A binder at this site on the acyl-CoA thioesterase from Marinimicrobia bacterium had to cover exposed leucine, methionine and tryptophan side chains while also accommodating the polar backbone and charged residues among them. Burying greasy surface generally pays, but a polar group stripped of water needs a new partner.

Target sequence: MEKVTARYSQLVMPNDLNNLGTLFGGKMVSWMDISAGKAARRFLRGSDAAGAVTKAIDKMVFSEPVYGGEWVNFVATIGSAGTTSFTVDIKATAEDETGQPRPVCKACFTFVAVKKGDDGKWHKVPHGKQ

Starting minibinder: SSFVENINVEDVLHAVEEFREHFARSGSYDSLTVRLIRSILAMIRAAREQGKAEGLEDPAAELERHLREARAQQ

Predicted structure:
Amino acid sequence: MEKVTARYSQLVMPNDLNNLGTLFGGKMVSWMDISAGKAARRFLRGSDAAGAVTKAIDKMVFSEPVYGGEWVNFVATIGSAGTTSFTVDIKATAEDETGQPRPVCKACFTFVAVKKGDDGKWHKVPHGKQ
Amino acid sequence: SSFVENINVEDVLHAVEEFREHFARSGSYDSLTVRLIRSILAMIRAAREQGKAEGLEDPAAELERHLREARAQQ
């Protein structure tokens, strides 16, 4: 079975930079969360789940700084799946105008599938996937 | 290899506006400025390949002029 994958890309703009001219770590995390969410939505397609919430972020490594004007590409891949939970592995590569990619960040996100209950609150739901 | 999966015109125009603000402040073709020019032009090329380049002709011409000027100063 081919694993569910999503791709996402972002240009690092001047407003994304700290005073050192490198990408804010918090901005990278937000882009990784978006990427992971895209994979999660694909994974949950056709399930009883209405969405997914982030439960944990593990093993986040910022391996190289990222500079303004660089292009960051994200590949988010579904990893393991439990009954209500599943993981998404995200790898980020950066490239400058020369187009040579380099690894810059990776992490593992854990999501929980959820559905809105009669009480108006979100509850865990078995996703029935994998 | 780089792919731009979520190009849309609004994202490109936003990048152009941020470039304009940056260049207005810096006034120079330093490495950040040149990288921004090339990267935004790559977004425009990707939009053209996807049939989404309507409204990007003027921004493209502007950035091409900047790129020519940057090269002339090297």

All structures and outcomes here were predicted by a structural model, and none was measured. Each mutant was compared with its parent, the best design up to that point, and replacements were carried forward only where stated.

## Mutant 1: E5L, L36F

The predicted binding call for E5L with L36F was a loss. In the parent, loop residue Glu5 lay against target Arg7, and Leu36 in helix 2 against target Met13, Pro14 and Gly69. Phenylalanine may have been too bulky there, but the mutant gave no reliable pose to check.

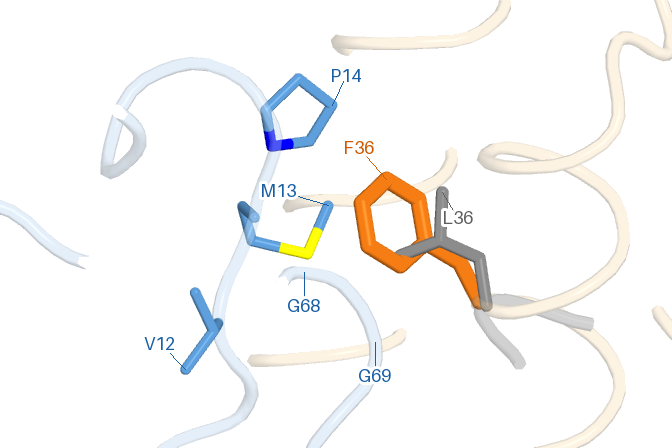
L36F near target Met13, Pro14 and Gly69, with the old side chain gray, the new one orange and target residues blue. Dashes in these pictures mark polar contacts in a single prediction; the text goes by what most predictions agree on, which may be fewer bonds.

## Mutant 2: S2D, F3M

With S2D and F3M, the modelled association seemed to hold. In the binder's N-terminal loop, Ser2 had grazed target Trp71, and Phe3 had hydrogen-bonded to target Ser9 through its backbone. Methionine could offer the same backbone, although its placement was uncertain.

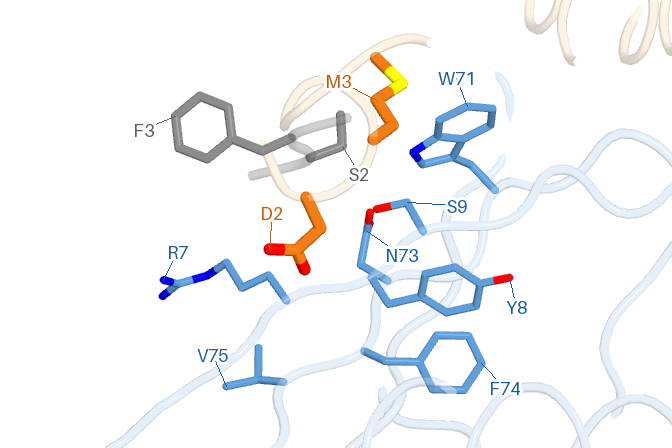
S2D and F3M on the parent's pose, near target Arg7, Ser9 and Trp71.

## Mutant 3: E5V, R38K

The E5V/R38K mutant showed unchanged predicted binding. Binder Glu5 had touched target Arg7, and Arg38 in helix 2 had touched target Glu97. The new contacts were unresolved, but lysine kept the positive charge, and the acid at position 5 appeared dispensable.

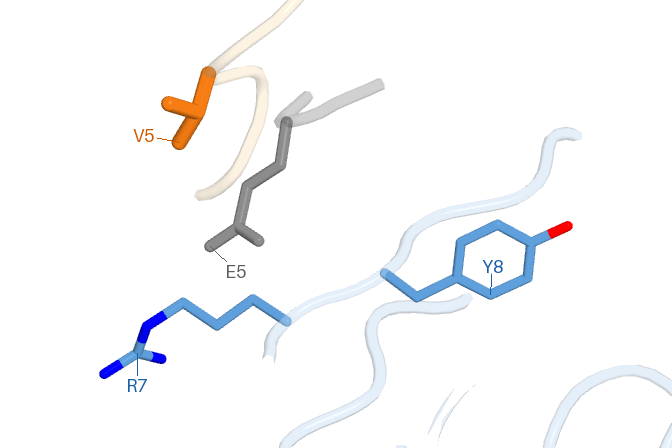
E5V beside target Arg7 and Tyr8.

## Mutant 4: I7M, R35T

Against the parent, I7M with R35T conferred diminished predicted binding. Binder Ile7 had only brushed target Trp71, whereas Arg35 in helix 2 had bonded to the backbone of target Gly68 and lain against Glu70 and Glu97. Threonine lacks that reach and charge, but without a dependable pose the cause stayed open.

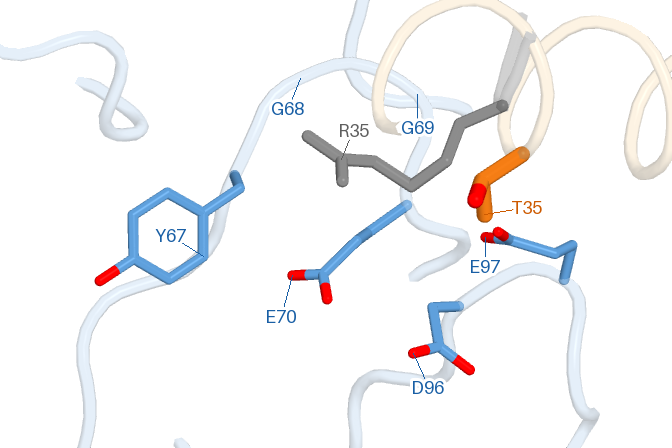
R35T on the parent's pose, near target Gly68, Glu70 and Glu97.

## Mutant 5: E5W, R35Y

E5W plus R35Y made a worse predicted binder. Aromatic rings replaced charged side chains that had faced opposite charges on the target: Arg7 for the first, Glu70 and Glu97 for the second. Losing that complementarity may have hurt, though neither ring could be placed reliably.

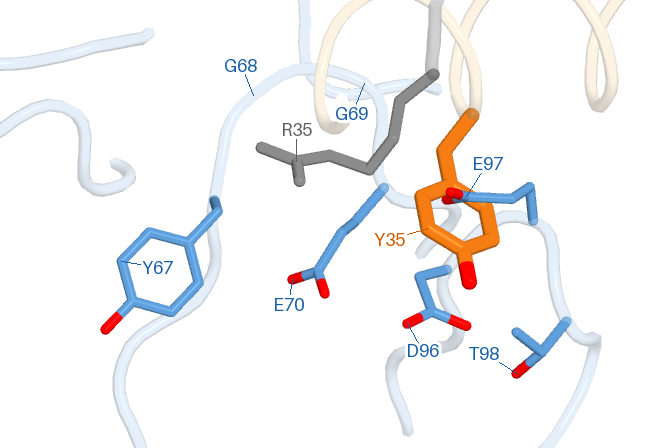
R35Y on the parent's pose, near target Gly68, Glu70 and Glu97.

## Mutant 6: S1P, F3I

The computed call for S1P with F3I was no change. Binder Pro1 skimmed target Glu95, where serine had made no lasting contact. Binder Ile3 skimmed target Arg7 and lacked the earlier backbone bond to Ser9, suggesting that this bond contributed little.

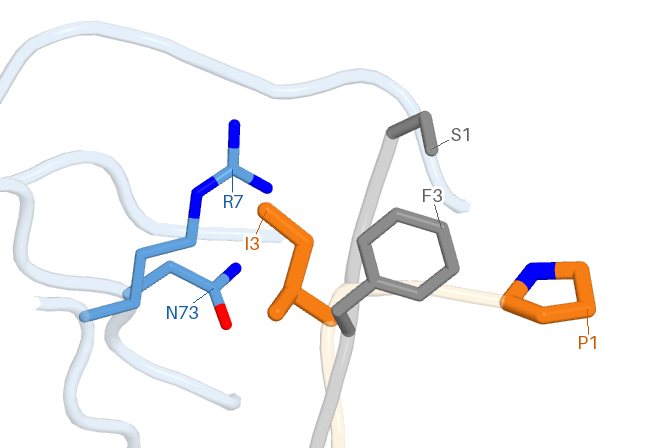
S1P and F3I with target Arg7 and Asn73.

## Mutant 7: E5W, H22E

With E5W and H22E, the modelled association seemed to deteriorate. His22 in binder helix 1 had rested on target Pro14, and glutamate would probably cover that nonpolar ring poorly. However, the pose was uncertain, and tryptophan opposite target Arg7 could also have been responsible.

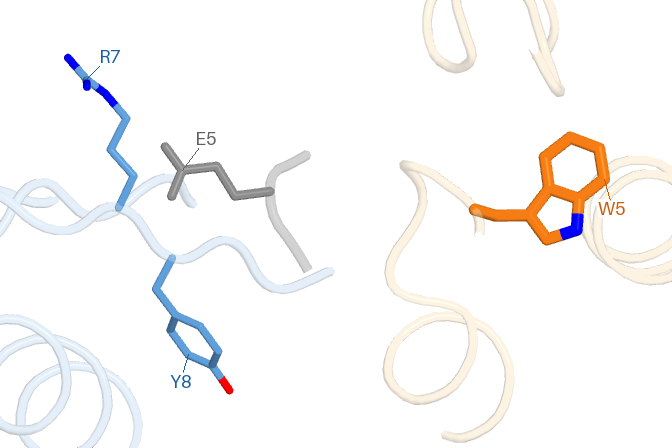
E5W on the parent's pose, beside target Arg7 and Tyr8.

## Mutant 8: F3N, A15V

The F3N/A15V mutant showed reduced predicted binding. Ala15 in binder helix 1 had sat against target Met13. No trustworthy pose emerged, but since position 3 had tolerated other replacements, crowding by the branched valine seemed the likelier cause.

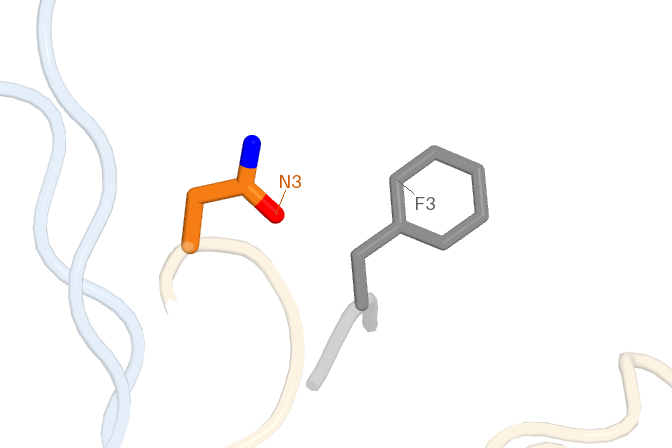
F3N on the parent's pose, with no target residue close enough to draw.

## Mutant 9: N6L, L32I

Relative to the parent, N6L with L32I conferred no predicted change. Binder Asn6 had grazed target Arg7, Tyr8 and Lys38, while Leu32 in helix 2 had touched target Gly68. A peripheral change and a conservative one plausibly cost little, though the new geometry was unclear.

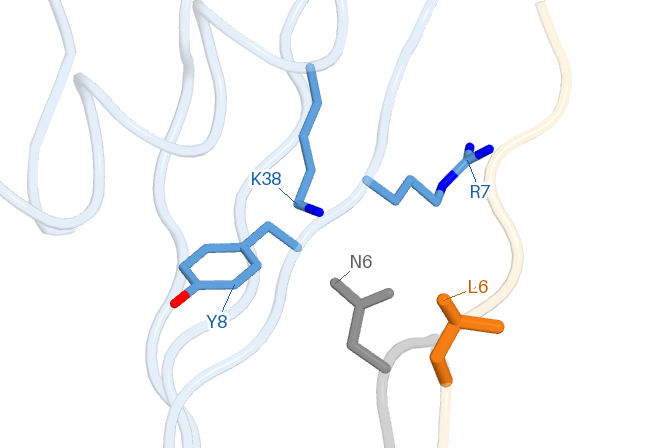
N6L on the parent's pose, near target Arg7, Tyr8 and Lys38.

## Mutant 10: E5L, L32A

E5L plus L32A gave a worse predicted binder. Alanine may have been too small to fill the space by target Gly68, and leucine offered target Arg7 no countercharge. With no settled pose, both explanations remained tentative.

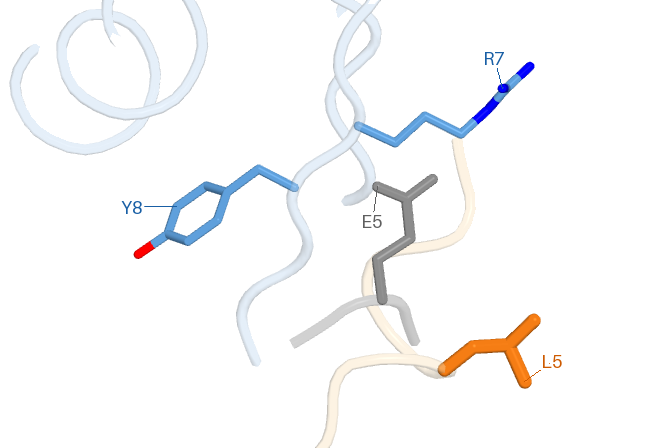
E5L on the parent's pose, beside target Arg7 and Tyr8.

## Mutant 11: A15G, I40L

The predicted call for A15G with I40L was a large gain, and this mutant became the parent. In helix 2, Ile40 had scarcely reached target Leu11, whereas Leu40 nestled against both Leu11 and Trp71. Binder position 15 gave up target Met13 and now just brushed that same pair.

The pose shifted too. Binder Asp11 gained a hydrogen bond to the backbone of target Ser9, and binder Val4 met target Asn73, while packing by Glu18 on target Asn15 and Ser39 on target Leu11 disappeared. Glycine may have made room for leucine to bury the hydrophobic patch, but neither replacement was tried alone.

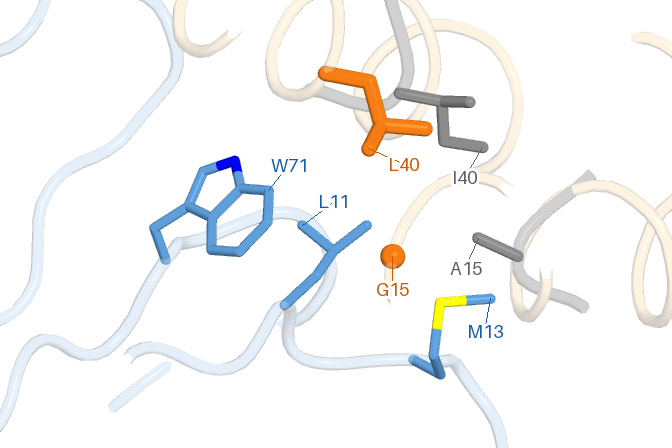
A15G and I40L with target Leu11, Met13 and Trp71.

## Mutant 12: E5Y, D11G

With E5Y and D11G, the modelled association seemed to deteriorate sharply. Glu5 had no stable contact in this parent, but Asp11 in helix 1 had lain against target Tyr8 and Ser9, bonding to the latter's backbone. Removing that side chain was the likelier cause, although the mutant could not be placed reliably.

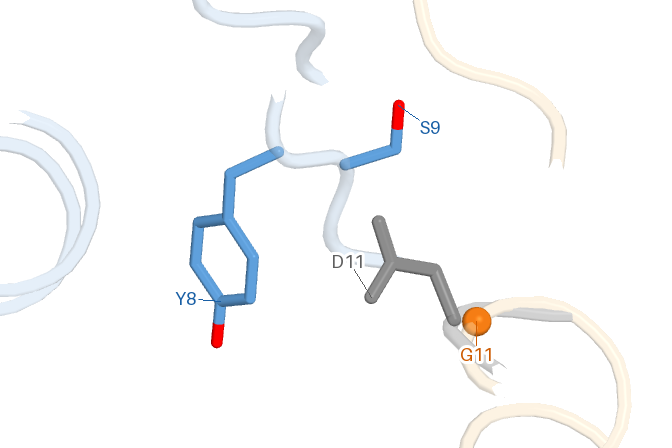
D11G on the parent's pose, beside target Tyr8 and Ser9.

## Mutant 13: R35P, R38Q

The R35P/R38Q mutant showed essentially unchanged predicted binding. Proline lost the bond to target Gly68, while glutamine still touched target Glu97. Binder Glu5 gained a salt bridge to target Arg7, and binder Phe3 left target Glu95. In this parent, both arginines were apparently dispensable or their loss was offset.

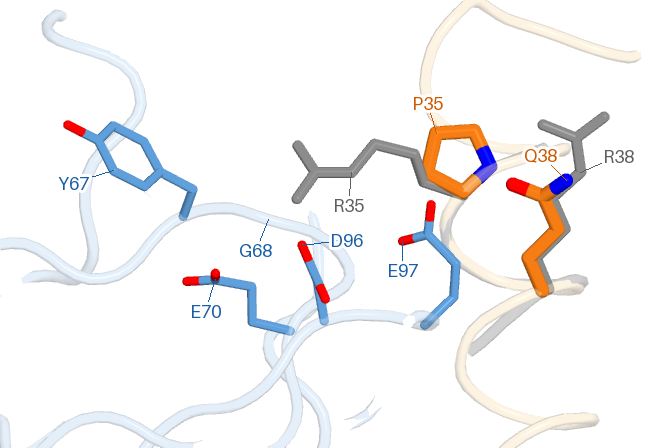
R35P and R38Q near target Gly68, Glu70 and Glu97.

## Mutant 14: R25N, L36F

Against the parent, R25N with L36F conferred greatly diminished predicted binding. Binder Arg25 had no lasting target contact, while Leu36 had fitted against target Leu11, Met13 and Pro14. The new pose was unresolved, but a second loss involving Phe36 suggested that the ring did not fit.

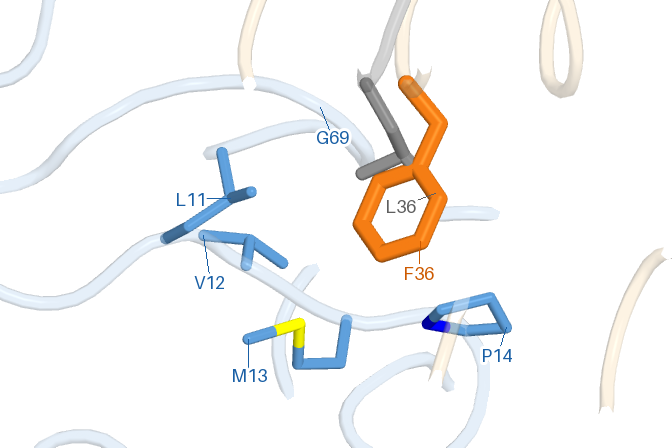
L36F among target Leu11, Met13 and Pro14.

## Mutant 15: D11N, E18Q

D11N plus E18Q made a worse predicted binder. Binder Asn11 kept the backbone bond to target Ser9 but lost the packing on Tyr8 and Ser9. Further along helix 1, Gln18 stayed on target Met13 but lost the hydrogen bond to Gln10. Despite their similar size, each amide reproduced only part of its acid's role.

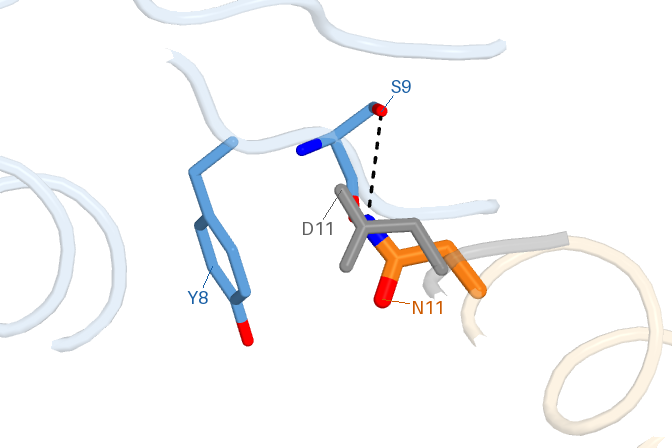
D11N beside target Tyr8 and Ser9.

## Mutant 16: R25E, S39V

The computed call for R25E with S39V was a loss. Binder position 25 remained out of steady contact. In helix 2, Ser39 had hydrogen-bonded to the backbone of target Gly69 and, through its own backbone, to Trp71. Valine instead pressed against target Trp71, Asp96 and Glu97, and binder Leu40 lost Trp71. These changes perhaps outweighed a new salt bridge from binder Arg35 to target Asp96.

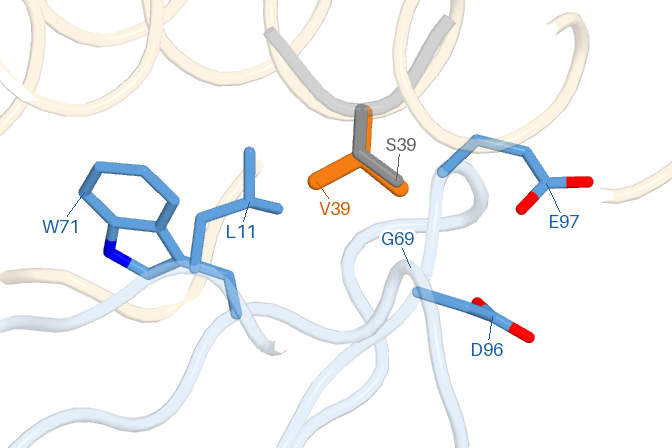
S39V near target Gly69, Trp71, Asp96 and Glu97.

## Mutant 17: E18R, L32V

With E18R and L32V, the modelled association seemed to improve, and both were carried forward. Binder Arg18 kept the contacts with target Gln10 and Met13, adding packing on Gln10, a bond to the Leu11 backbone and a salt bridge with Asp16. Binder Val32 kept target Pro14 but left Gly68. A positive hydrogen-bond donor plausibly suited this spot better than an acid, though valine's share was unknown.

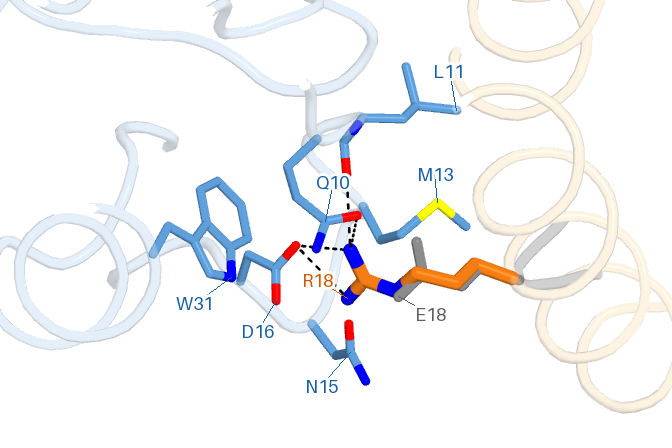
E18R with target Gln10, Leu11, Met13 and Asp16.

## Mutant 18: N6Q, D11G

The N6Q/D11G mutant showed greatly reduced predicted binding. Binder position 6 lost only a glancing contact with target Arg7, whereas Gly11 lost target Tyr8 and Ser9 and merely grazed Trp71. Binder Arg18 also lost its salt bridge and Val4 its contact with target Asn73, despite renewed helix 2 packing on target Gly68 and Gly69. This again implicated Asp11 as an anchor.

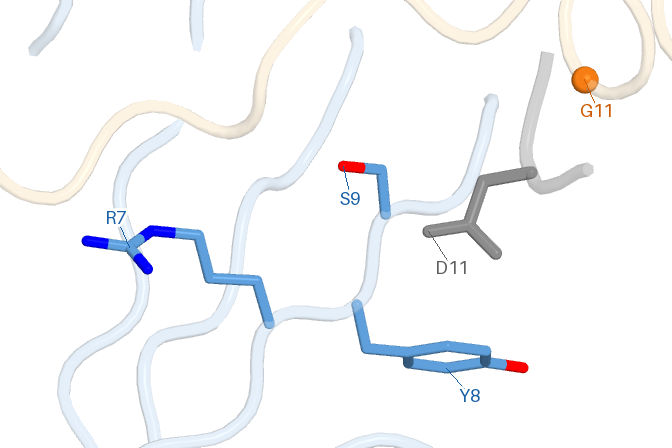
D11G near target Arg7, Tyr8 and Ser9.

## Mutant 19: N8D, R18K

Judged against the parent, N8D with R18K conferred improved predicted binding, and both were kept. Binder Lys18 retained the bonds to target Gln10 and the Leu11 backbone and still lay on Met13, but lacked the Asp16 salt bridge. Binder loop position 8 stopped brushing target Arg7, and Leu36 left target Pro14. These contacts did not explain the gain.

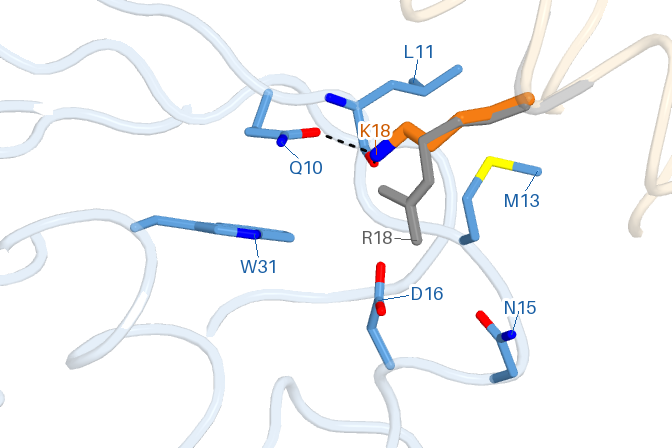
R18K with target Gln10, Leu11, Met13 and Asp16.

## What the predictions favored

Mutant 19 was the best design, with far better predicted binding than the start and a confidently modelled interface. It carried N8D, A15G, E18K, L32V and I40L.

Final sequence: SSFVENIDVEDVLHGVEKFREHFARSGSYDSVTVRLIRSLLAMIRAAREQGKAEGLEDPAAELERHLREARAQQ

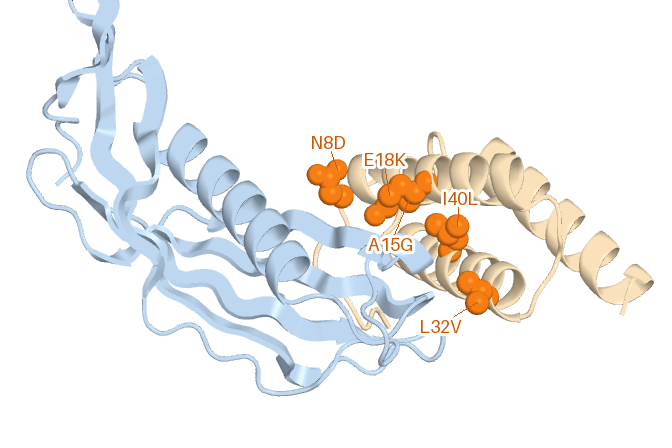
The final complex, with the target pale blue, the binder pale orange and side chains that differ from the start as orange spheres.

Because replacements came in pairs, preferences at single positions remained inferences. The predictions favored an aliphatic center, with binder Leu36, Leu40 and Met43 covering target Leu11, Met13 and Trp71, and a tiny Gly15 alongside. Binder His22 and Val32 covered target Pro14.

Around that center, they favored polar side chains that reached the target's backbone: binder Asp11 to target Ser9, Ser39 to target Gly69, and a long positive residue at 18 to target Leu11. The binder's first three positions were more forgiving, as were 35 and 38 after the pose shifted. The changes to avoid were an aromatic ring at 36, valine at 15 or 39 and, most consistently, loss of the aspartate at 11.